Designing a minibinder for a Pseudomonas penicillin acylase family protein

A tryptophan sits on a strand of the target, offering both its backbone and its broad ring to a partner. The target is a penicillin acylase family protein from an unclassified Pseudomonas, possibly just one domain of it, and the 63-residue starting binder meets it with strands, helices and loops. All structures and binding changes here are computed, and none is measured.

Target sequence: MHSFSIQSAAWAACCLLAGTAYAADPAPVAQLSWTSLGVPHIQASDDHGLGEGIGYAYARDNLCLLEDEVLTASGERARYLGRAGTSSSGLDNLTSDIFFQWLNGPEAVQAFWRAQPPAMQQRIAGYVAGVNRYLAQTPTAQQPEQCRNGGWLRPLANDDVIRLVRRMLA

Starting binder: KEKYVSFRFPSDDDDDGEDEDERRKINRIYLIIFFYLLDDDDELSLVDEEEEAEEIKETVELR

Mutations are always in the binder. Each variant is made from and compared with the current lead, the best design so far.

Is binding to the target diminished in the Arg28→Lys + Glu58→Pro variant? Yes, it is predicted to be, so the starting design stays. Lys28, on the binder's first helix, keeps the salt bridge to target Glu69. Pro58, on its third strand, loses the backbone hydrogen bonding and packing with target Trp34 and the salt bridge to target Arg60. Proline has no amide hydrogen for strand pairing, making it the likelier cause, though neither mutation is tested alone.

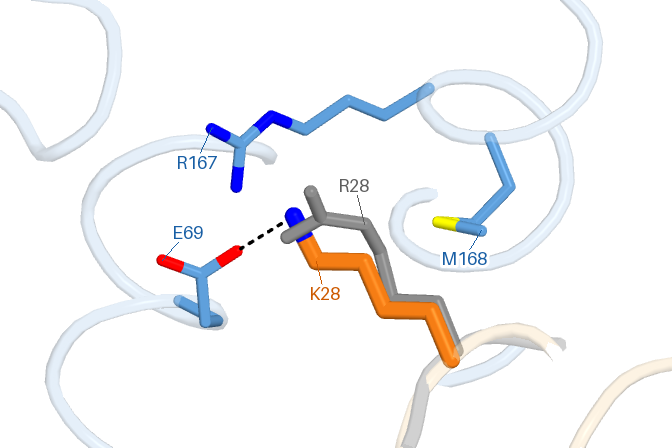
Arg28→Lys, with the old side chain in gray, the new one in orange, and target Glu69, Arg167 and Met168 in blue. Here and below, any dashes link polar atoms that lie close in one sampled model; the text counts only contacts that most of the models share.

Does Ser6→Thr + Leu38→Val + Arg63→Phe reduce the binder's affinity? No, computed affinity seems steady, and the current lead stays. Thr6, on the first strand, loses a hydrogen bond to target His41, while the loop residue Val38 settles against target Leu50 and Arg123. The terminal Phe63 trades a hydrogen bond to the backbone of target Pro26 for packing on Pro26 and Ala27. Small gains and losses may cancel.

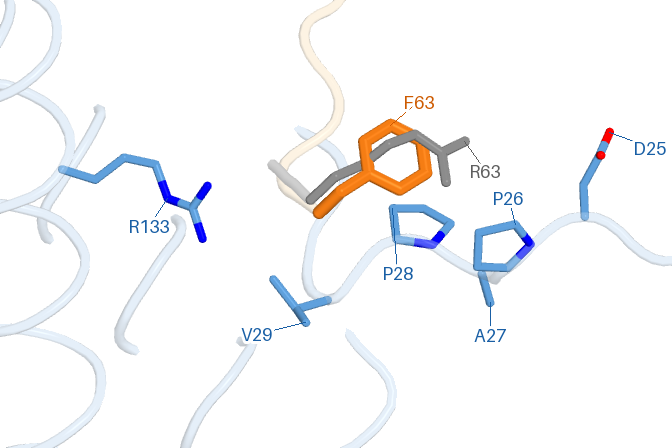
Arg63→Phe beside target Pro26, Ala27, Pro28 and Arg133.

Is Val5→Ala + Phe7→Ile expected to be affinity-enhancing or affinity-reducing? It is expected to be enhancing, and becomes the current lead. Both first-strand residues shrink yet keep their partners, Ala5 against target Leu50 and Ile54, and Ile7 against Ile54. Binder Arg23 gains a hydrogen bond to target Asn62, and binder Leu31 reaches target Tyr58. Smaller side chains may let the first helix seat better, but the credit belongs to the pair.

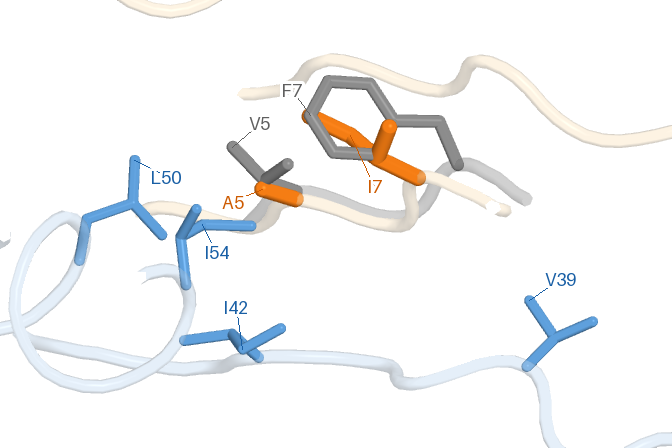
Val5→Ala + Phe7→Ile with target Val39, Ile42, Leu50 and Ile54.

Is Arg8→Pro + Glu54→Ala harmful or helpful to the complex? Helpful, by prediction, and both loop mutations are carried forward. Pro8 rests on target Val39 as arginine did. Ala54 gives up a hydrogen bond to target Ser36 but stays against target Thr35 and Leu37, and binder Glu50 now touches that leucine too. The contacts explain little, although proline may usefully stiffen its loop.

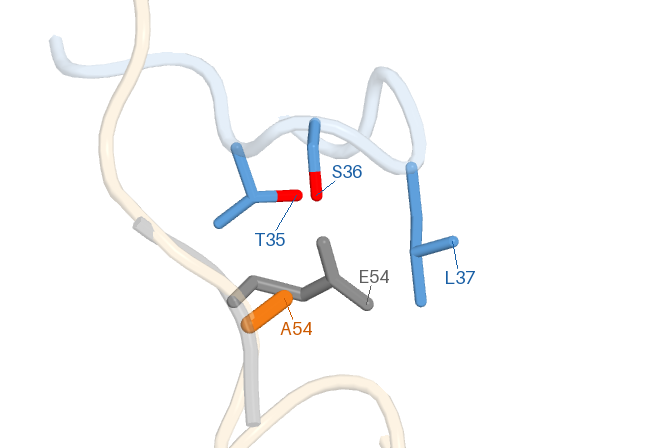
Glu54→Ala next to target Thr35, Ser36 and Leu37.

Is binding diminished in the Tyr4→Lys + Glu58→Ala variant? No, modelled binding is about the same, and the current lead stays. On the first strand, Lys4 lies against target Gln43, whereas tyrosine hydrogen-bonded to target His41. Ala58 loses the salt bridge to target Arg60 and the packing on Trp34, yet keeps the backbone pairing. Set beside the proline result, this suggests that the backbone at binder position 58 matters more than the salt bridge.

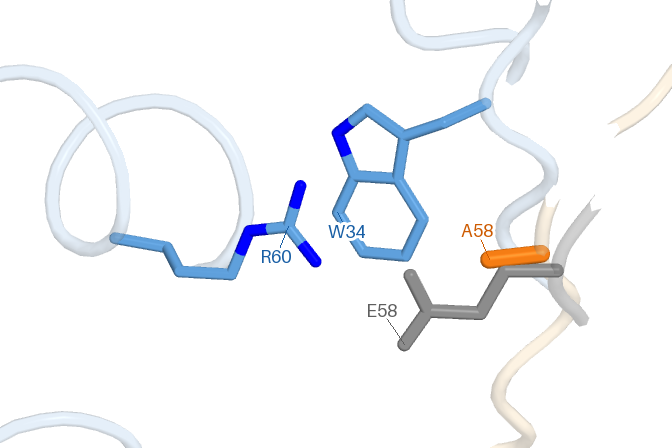
Glu58→Ala with target Trp34 and Arg60.

Does Ala54→Arg + Glu61→Ile reduce affinity for the target? No, predicted affinity holds steady, and neither mutation is kept. Arg54 touches target Thr35 and Leu37 just as alanine does, so this loop position appears tolerant. Ile61, on the third strand, adds contact with target Gln31, while binder Glu50 and Arg63 slip away from target Leu37 and Pro28, respectively.

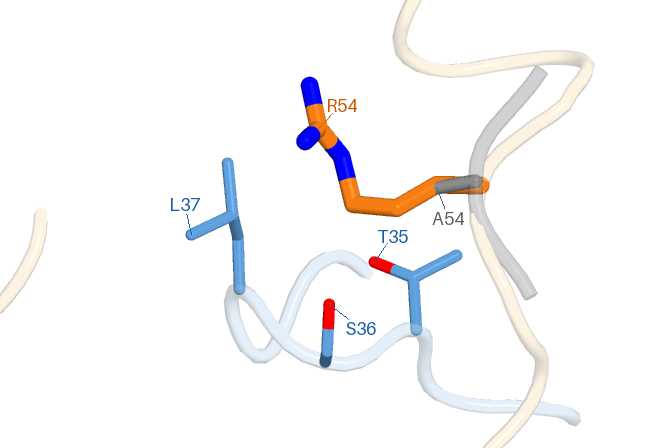
Ala54→Arg near target Thr35, Ser36 and Leu37, with the old binder laid onto the new pose.

Should Ile7→Asn + Glu20→Gly + Val60→Tyr enhance affinity or reduce it? It is expected to reduce it greatly, and is dropped. Asn7 loses the hydrophobic contact with target Ile54, the neighboring binder Pro8 and Phe9 lose their packing, and the binder shifts on the target. Tyr60 keeps its strand pairing and adds target Tyr56. A polar residue at position 7 is a plausible cause, but Gly20 could also destabilize the first helix, or the bulky tyrosine could force the shift.

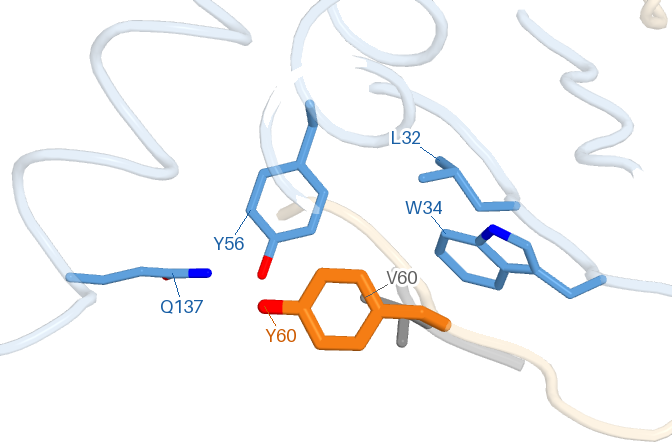
Val60→Tyr among target Leu32, Trp34, Tyr56 and Gln137.

Is Ile32→Leu + Phe34→Tyr harmful or helpful to the complex? Harmful in the model, so the current lead stays. On the first helix, binder Phe34 nestles among target Leu50, Gly51, Ile54 and Arg123, whereas Tyr34 retains only Ile54. Binder Leu32 keeps target Met168 but loses Val165. The tyrosine's hydroxyl may fit poorly in a snug, largely nonpolar spot, though its effect is not isolated.

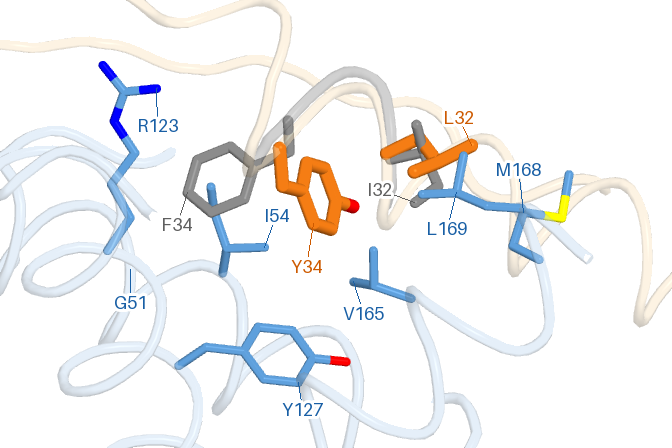
Ile32→Leu + Phe34→Tyr with target Gly51, Ile54, Arg123, Val165 and Met168.

Is binding diminished in the Glu51→Ile + Thr59→Asn variant? Yes, predicted binding is diminished, and the variant is set aside. Glu51, on the binder's second helix, hydrogen-bonds to target Thr35 and His41. Isoleucine cannot, and touches only target Leu37. Asn59, on the third strand, exchanges packing on target Gln31 for a hydrogen bond to Ser33, which apparently does not compensate.

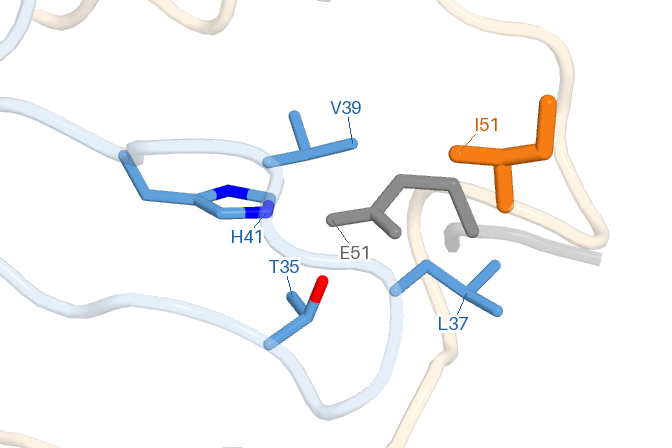
Glu51→Ile beside target Thr35, Leu37, Val39 and His41.

Does Ile32→Met + Phe34→Glu reduce the binder's affinity? Yes, computed affinity seems to decrease, and neither mutation is kept. Met32 holds the old contacts and adds target Leu169. Glu34 touches target Ile54 and Tyr127 but loses Leu50, Gly51 and Arg123. Putting a charge where an aromatic ring was sheltered probably costs more than the methionine offers.

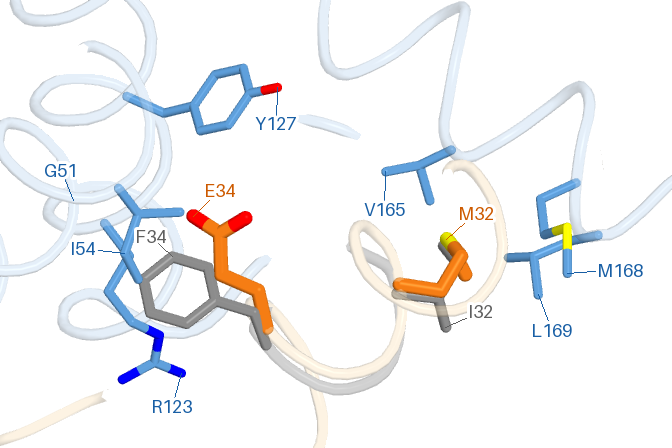
Ile32→Met + Phe34→Glu with target Ile54, Arg123, Tyr127, Met168 and Leu169.

Is Asp12→Ala + Glu51→Asp expected to be affinity-enhancing or affinity-reducing? Enhancing is the expectation, and this becomes the current lead. Asp51 preserves the hydrogen bonds to target Thr35 and His41 with a shorter, less flexible side chain. Ala12 makes no lasting contact, but removes a loop charge that grazed target Asp61. Either reduced flexibility or relief of repulsion could account for the gain.

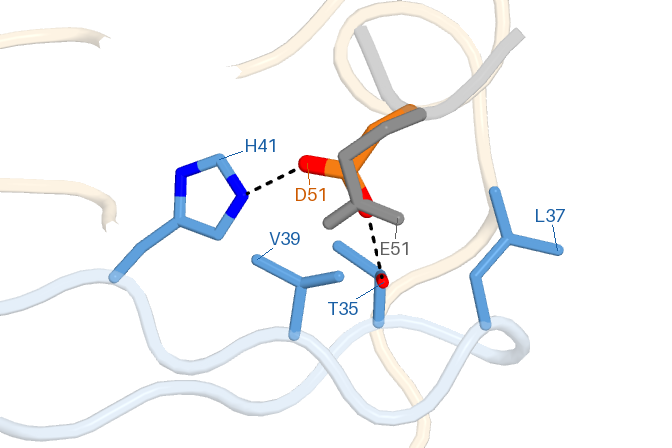
Glu51→Asp beside target Thr35, Leu37, Val39 and His41.

Does Asn27→Phe + Phe34→Met harm or help the complex? It is predicted to do great harm, and is discarded. On the first helix, Phe27 gives up hydrogen bonds to target Tyr58 and Asn62 while spreading onto target Leu65, Leu66, Glu69 and Leu164. Met34 loses packing on target Leu50, Gly51 and Arg123. Between them, binder Leu31 comes off target Tyr58 and Tyr127, so the new contacts may come at the price of a poorly seated helix.

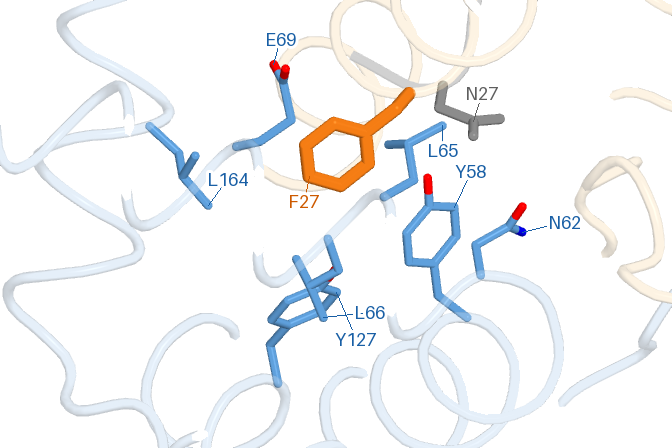
Asn27→Phe among target Tyr58, Asn62, Leu65, Leu66, Glu69 and Leu164.

Is binding diminished in the Ile32→Leu + Leu37→His + Asp39→Pro variant? No, it is predicted to be enhanced, and all three mutations are carried forward. Binder Leu32 trades target Val165 for Leu169. In the following loop, the backbone of His37 hydrogen-bonds to target Arg123, while Pro39 gives up a salt bridge with that arginine and rests on target Ala119. Since Ile32→Leu also appears in an earlier, unfavorable pair, the reshaped loop may supply the gain, but no variant separates the effects.

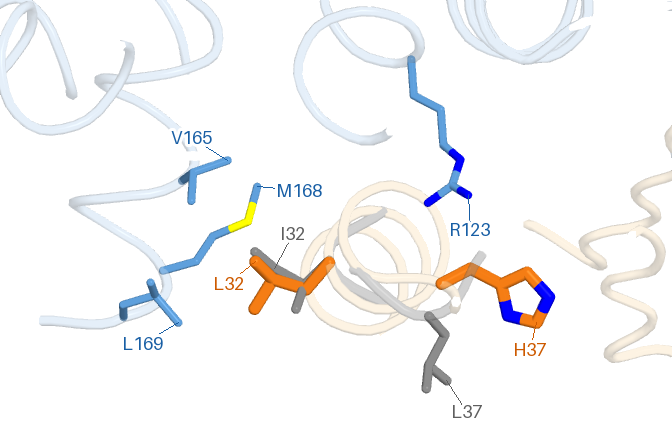
Ile32→Leu + Leu37→His with target Arg123, Val165, Met168 and Leu169.

Does Lys3→Phe + Leu32→Arg reduce affinity for the target? Yes, modelled affinity seems to fall, so the current lead stays. Phe3 keeps the first strand's pairing with target Ala44 but forfeits the salt bridge to target Asp47. Arg32 brings a charge to a hydrophobic patch and loses target Met168. Nearby, binder Tyr36 and His37 lose their hydrogen bonds to target Gln116 and Arg123. Either mutation could be responsible.

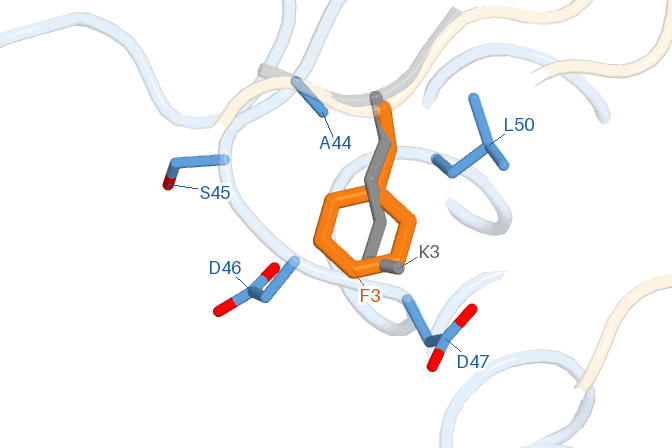
Lys3→Phe near target Ala44, Ser45, Asp46, Asp47 and Leu50.

Should Glu2→Lys + Tyr4→Lys enhance affinity or reduce it? It is expected to do neither, and is not adopted. Near the binder's N-terminus, Lys2 touches target Gln43 as glutamate did, despite the reversed charge. Lys4 again leaves target His41 for Gln43, while binder Ser6 picks up a hydrogen bond to that histidine, perhaps covering the loss.

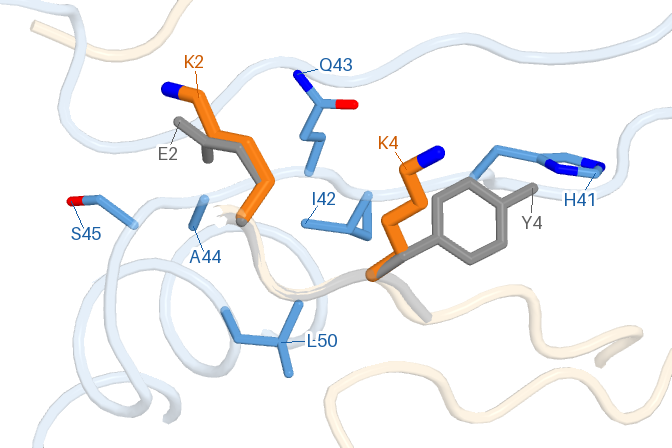
Glu2→Lys + Tyr4→Lys along target His41, Ile42, Gln43 and Ala44.

Is Glu2→Lys + Tyr4→Lys + Thr59→Ser harmful or helpful to the complex? Neither; the prediction is roughly neutral, and the current lead stays. The lysines behave as before, and Ser59 swaps packing on target Gln31 for a hydrogen bond to target Ser33. Asn59 makes the same swap, which supports the inference that Glu51→Ile is the costly half of that earlier pair.

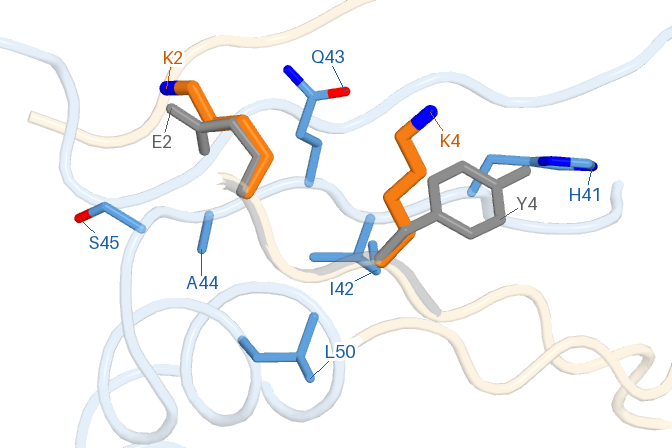
Glu2→Lys + Tyr4→Lys in this variant, with target His41, Gln43 and Ser45.

Is binding diminished in the Phe35→Ala + Glu58→Gln variant? Yes, computed binding drops sharply, and the variant is rejected. Phe35, on the first helix, fills a pocket lined by target Met120, Arg123, Ile124, Tyr127, Val161 and Val165, and alanine packs only against Met120. Gln58 keeps its strand pairing and hydrogen-bonds to target Arg60. As even alanine seems tolerated at position 58, the emptied pocket is the probable cause.

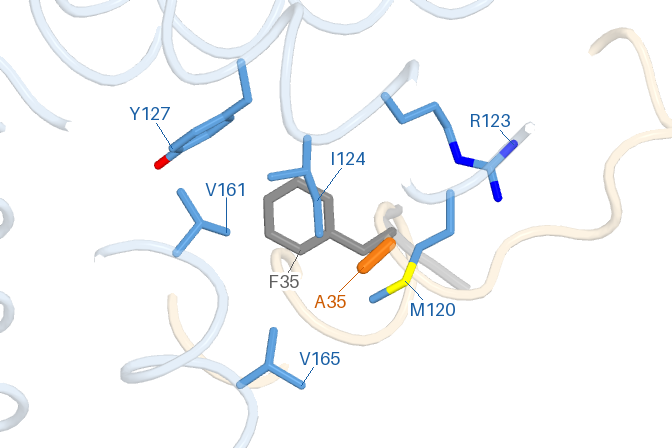
Phe35→Ala among target Met120, Arg123, Ile124, Tyr127, Val161 and Val165.

Does Phe9→Tyr + Glu58→Arg reduce the binder's affinity? Yes, predicted affinity falls steeply, and neither mutation is kept. Arg58 still pairs with target Trp34 but puts a positive charge beside target Arg60, which may cost far more than simply removing the salt bridge. The loop residue Tyr9 adds contact with target Pro40, while binder Arg23 and Leu31 lose target Asn62 and Tyr58, so the tyrosine may also disturb the helix.

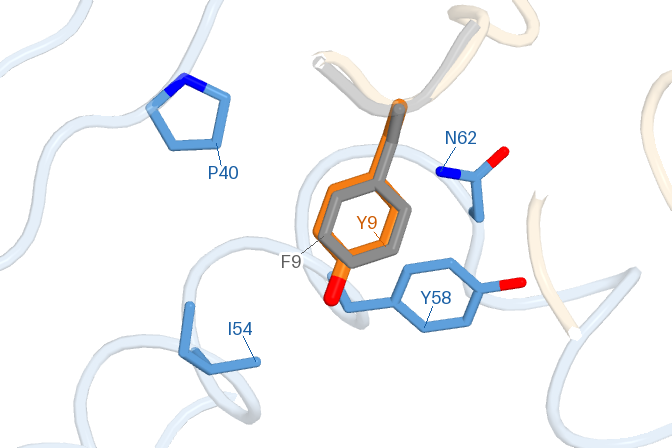
Phe9→Tyr with target Pro40, Ile54, Tyr58 and Asn62.

Which design comes out best overall? It is the one carrying Val5→Ala + Phe7→Ile + Arg8→Pro + Asp12→Ala + Ile32→Leu + Leu37→His + Asp39→Pro + Glu51→Asp + Glu54→Ala. It is predicted to bind far better than the starting design, and its interface is modelled with confidence.

Final binder: KEKYASIPFPSADDDDGEDEDERRKINRIYLLIFFYHLPDDDELSLVDEEDEAAEIKETVELR

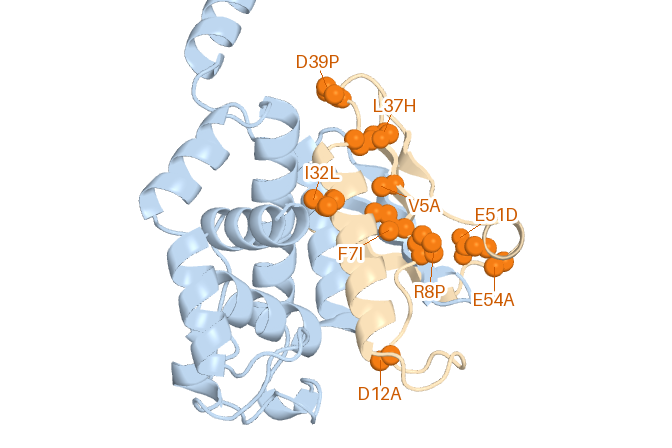
The whole final complex, with the target in pale blue, the binder in pale orange, and side chains that differ from the start as orange spheres.

What does this target want from a binder? The predictions favor a helix with a hydrophobic face, together with strands that pair with the target's backbone around Trp34 and Ile42. On the binder's helix, they favor Phe35 in the pocket by target Ile124 and Tyr127, Phe34 against target Leu50 and Gly51, aliphatic side chains at 31 and 32, and a small hydrogen-bonding residue at 27. Elsewhere on the binder, they favor compact nonpolar residues at 5 and 7, lysine at 3 facing target Asp47, prolines in the loops at 8 and 39, and a carboxylate at 51 for target Thr35 and His41. Binder positions 2, 4 and 54 appear more forgiving.

The predictions disfavor proline or a positive charge at binder position 58, a polar residue at 7, a charge at 32 or 34, and replacing either helix phenylalanine. Because the mutations come in groups, each of these preferences remains an inference.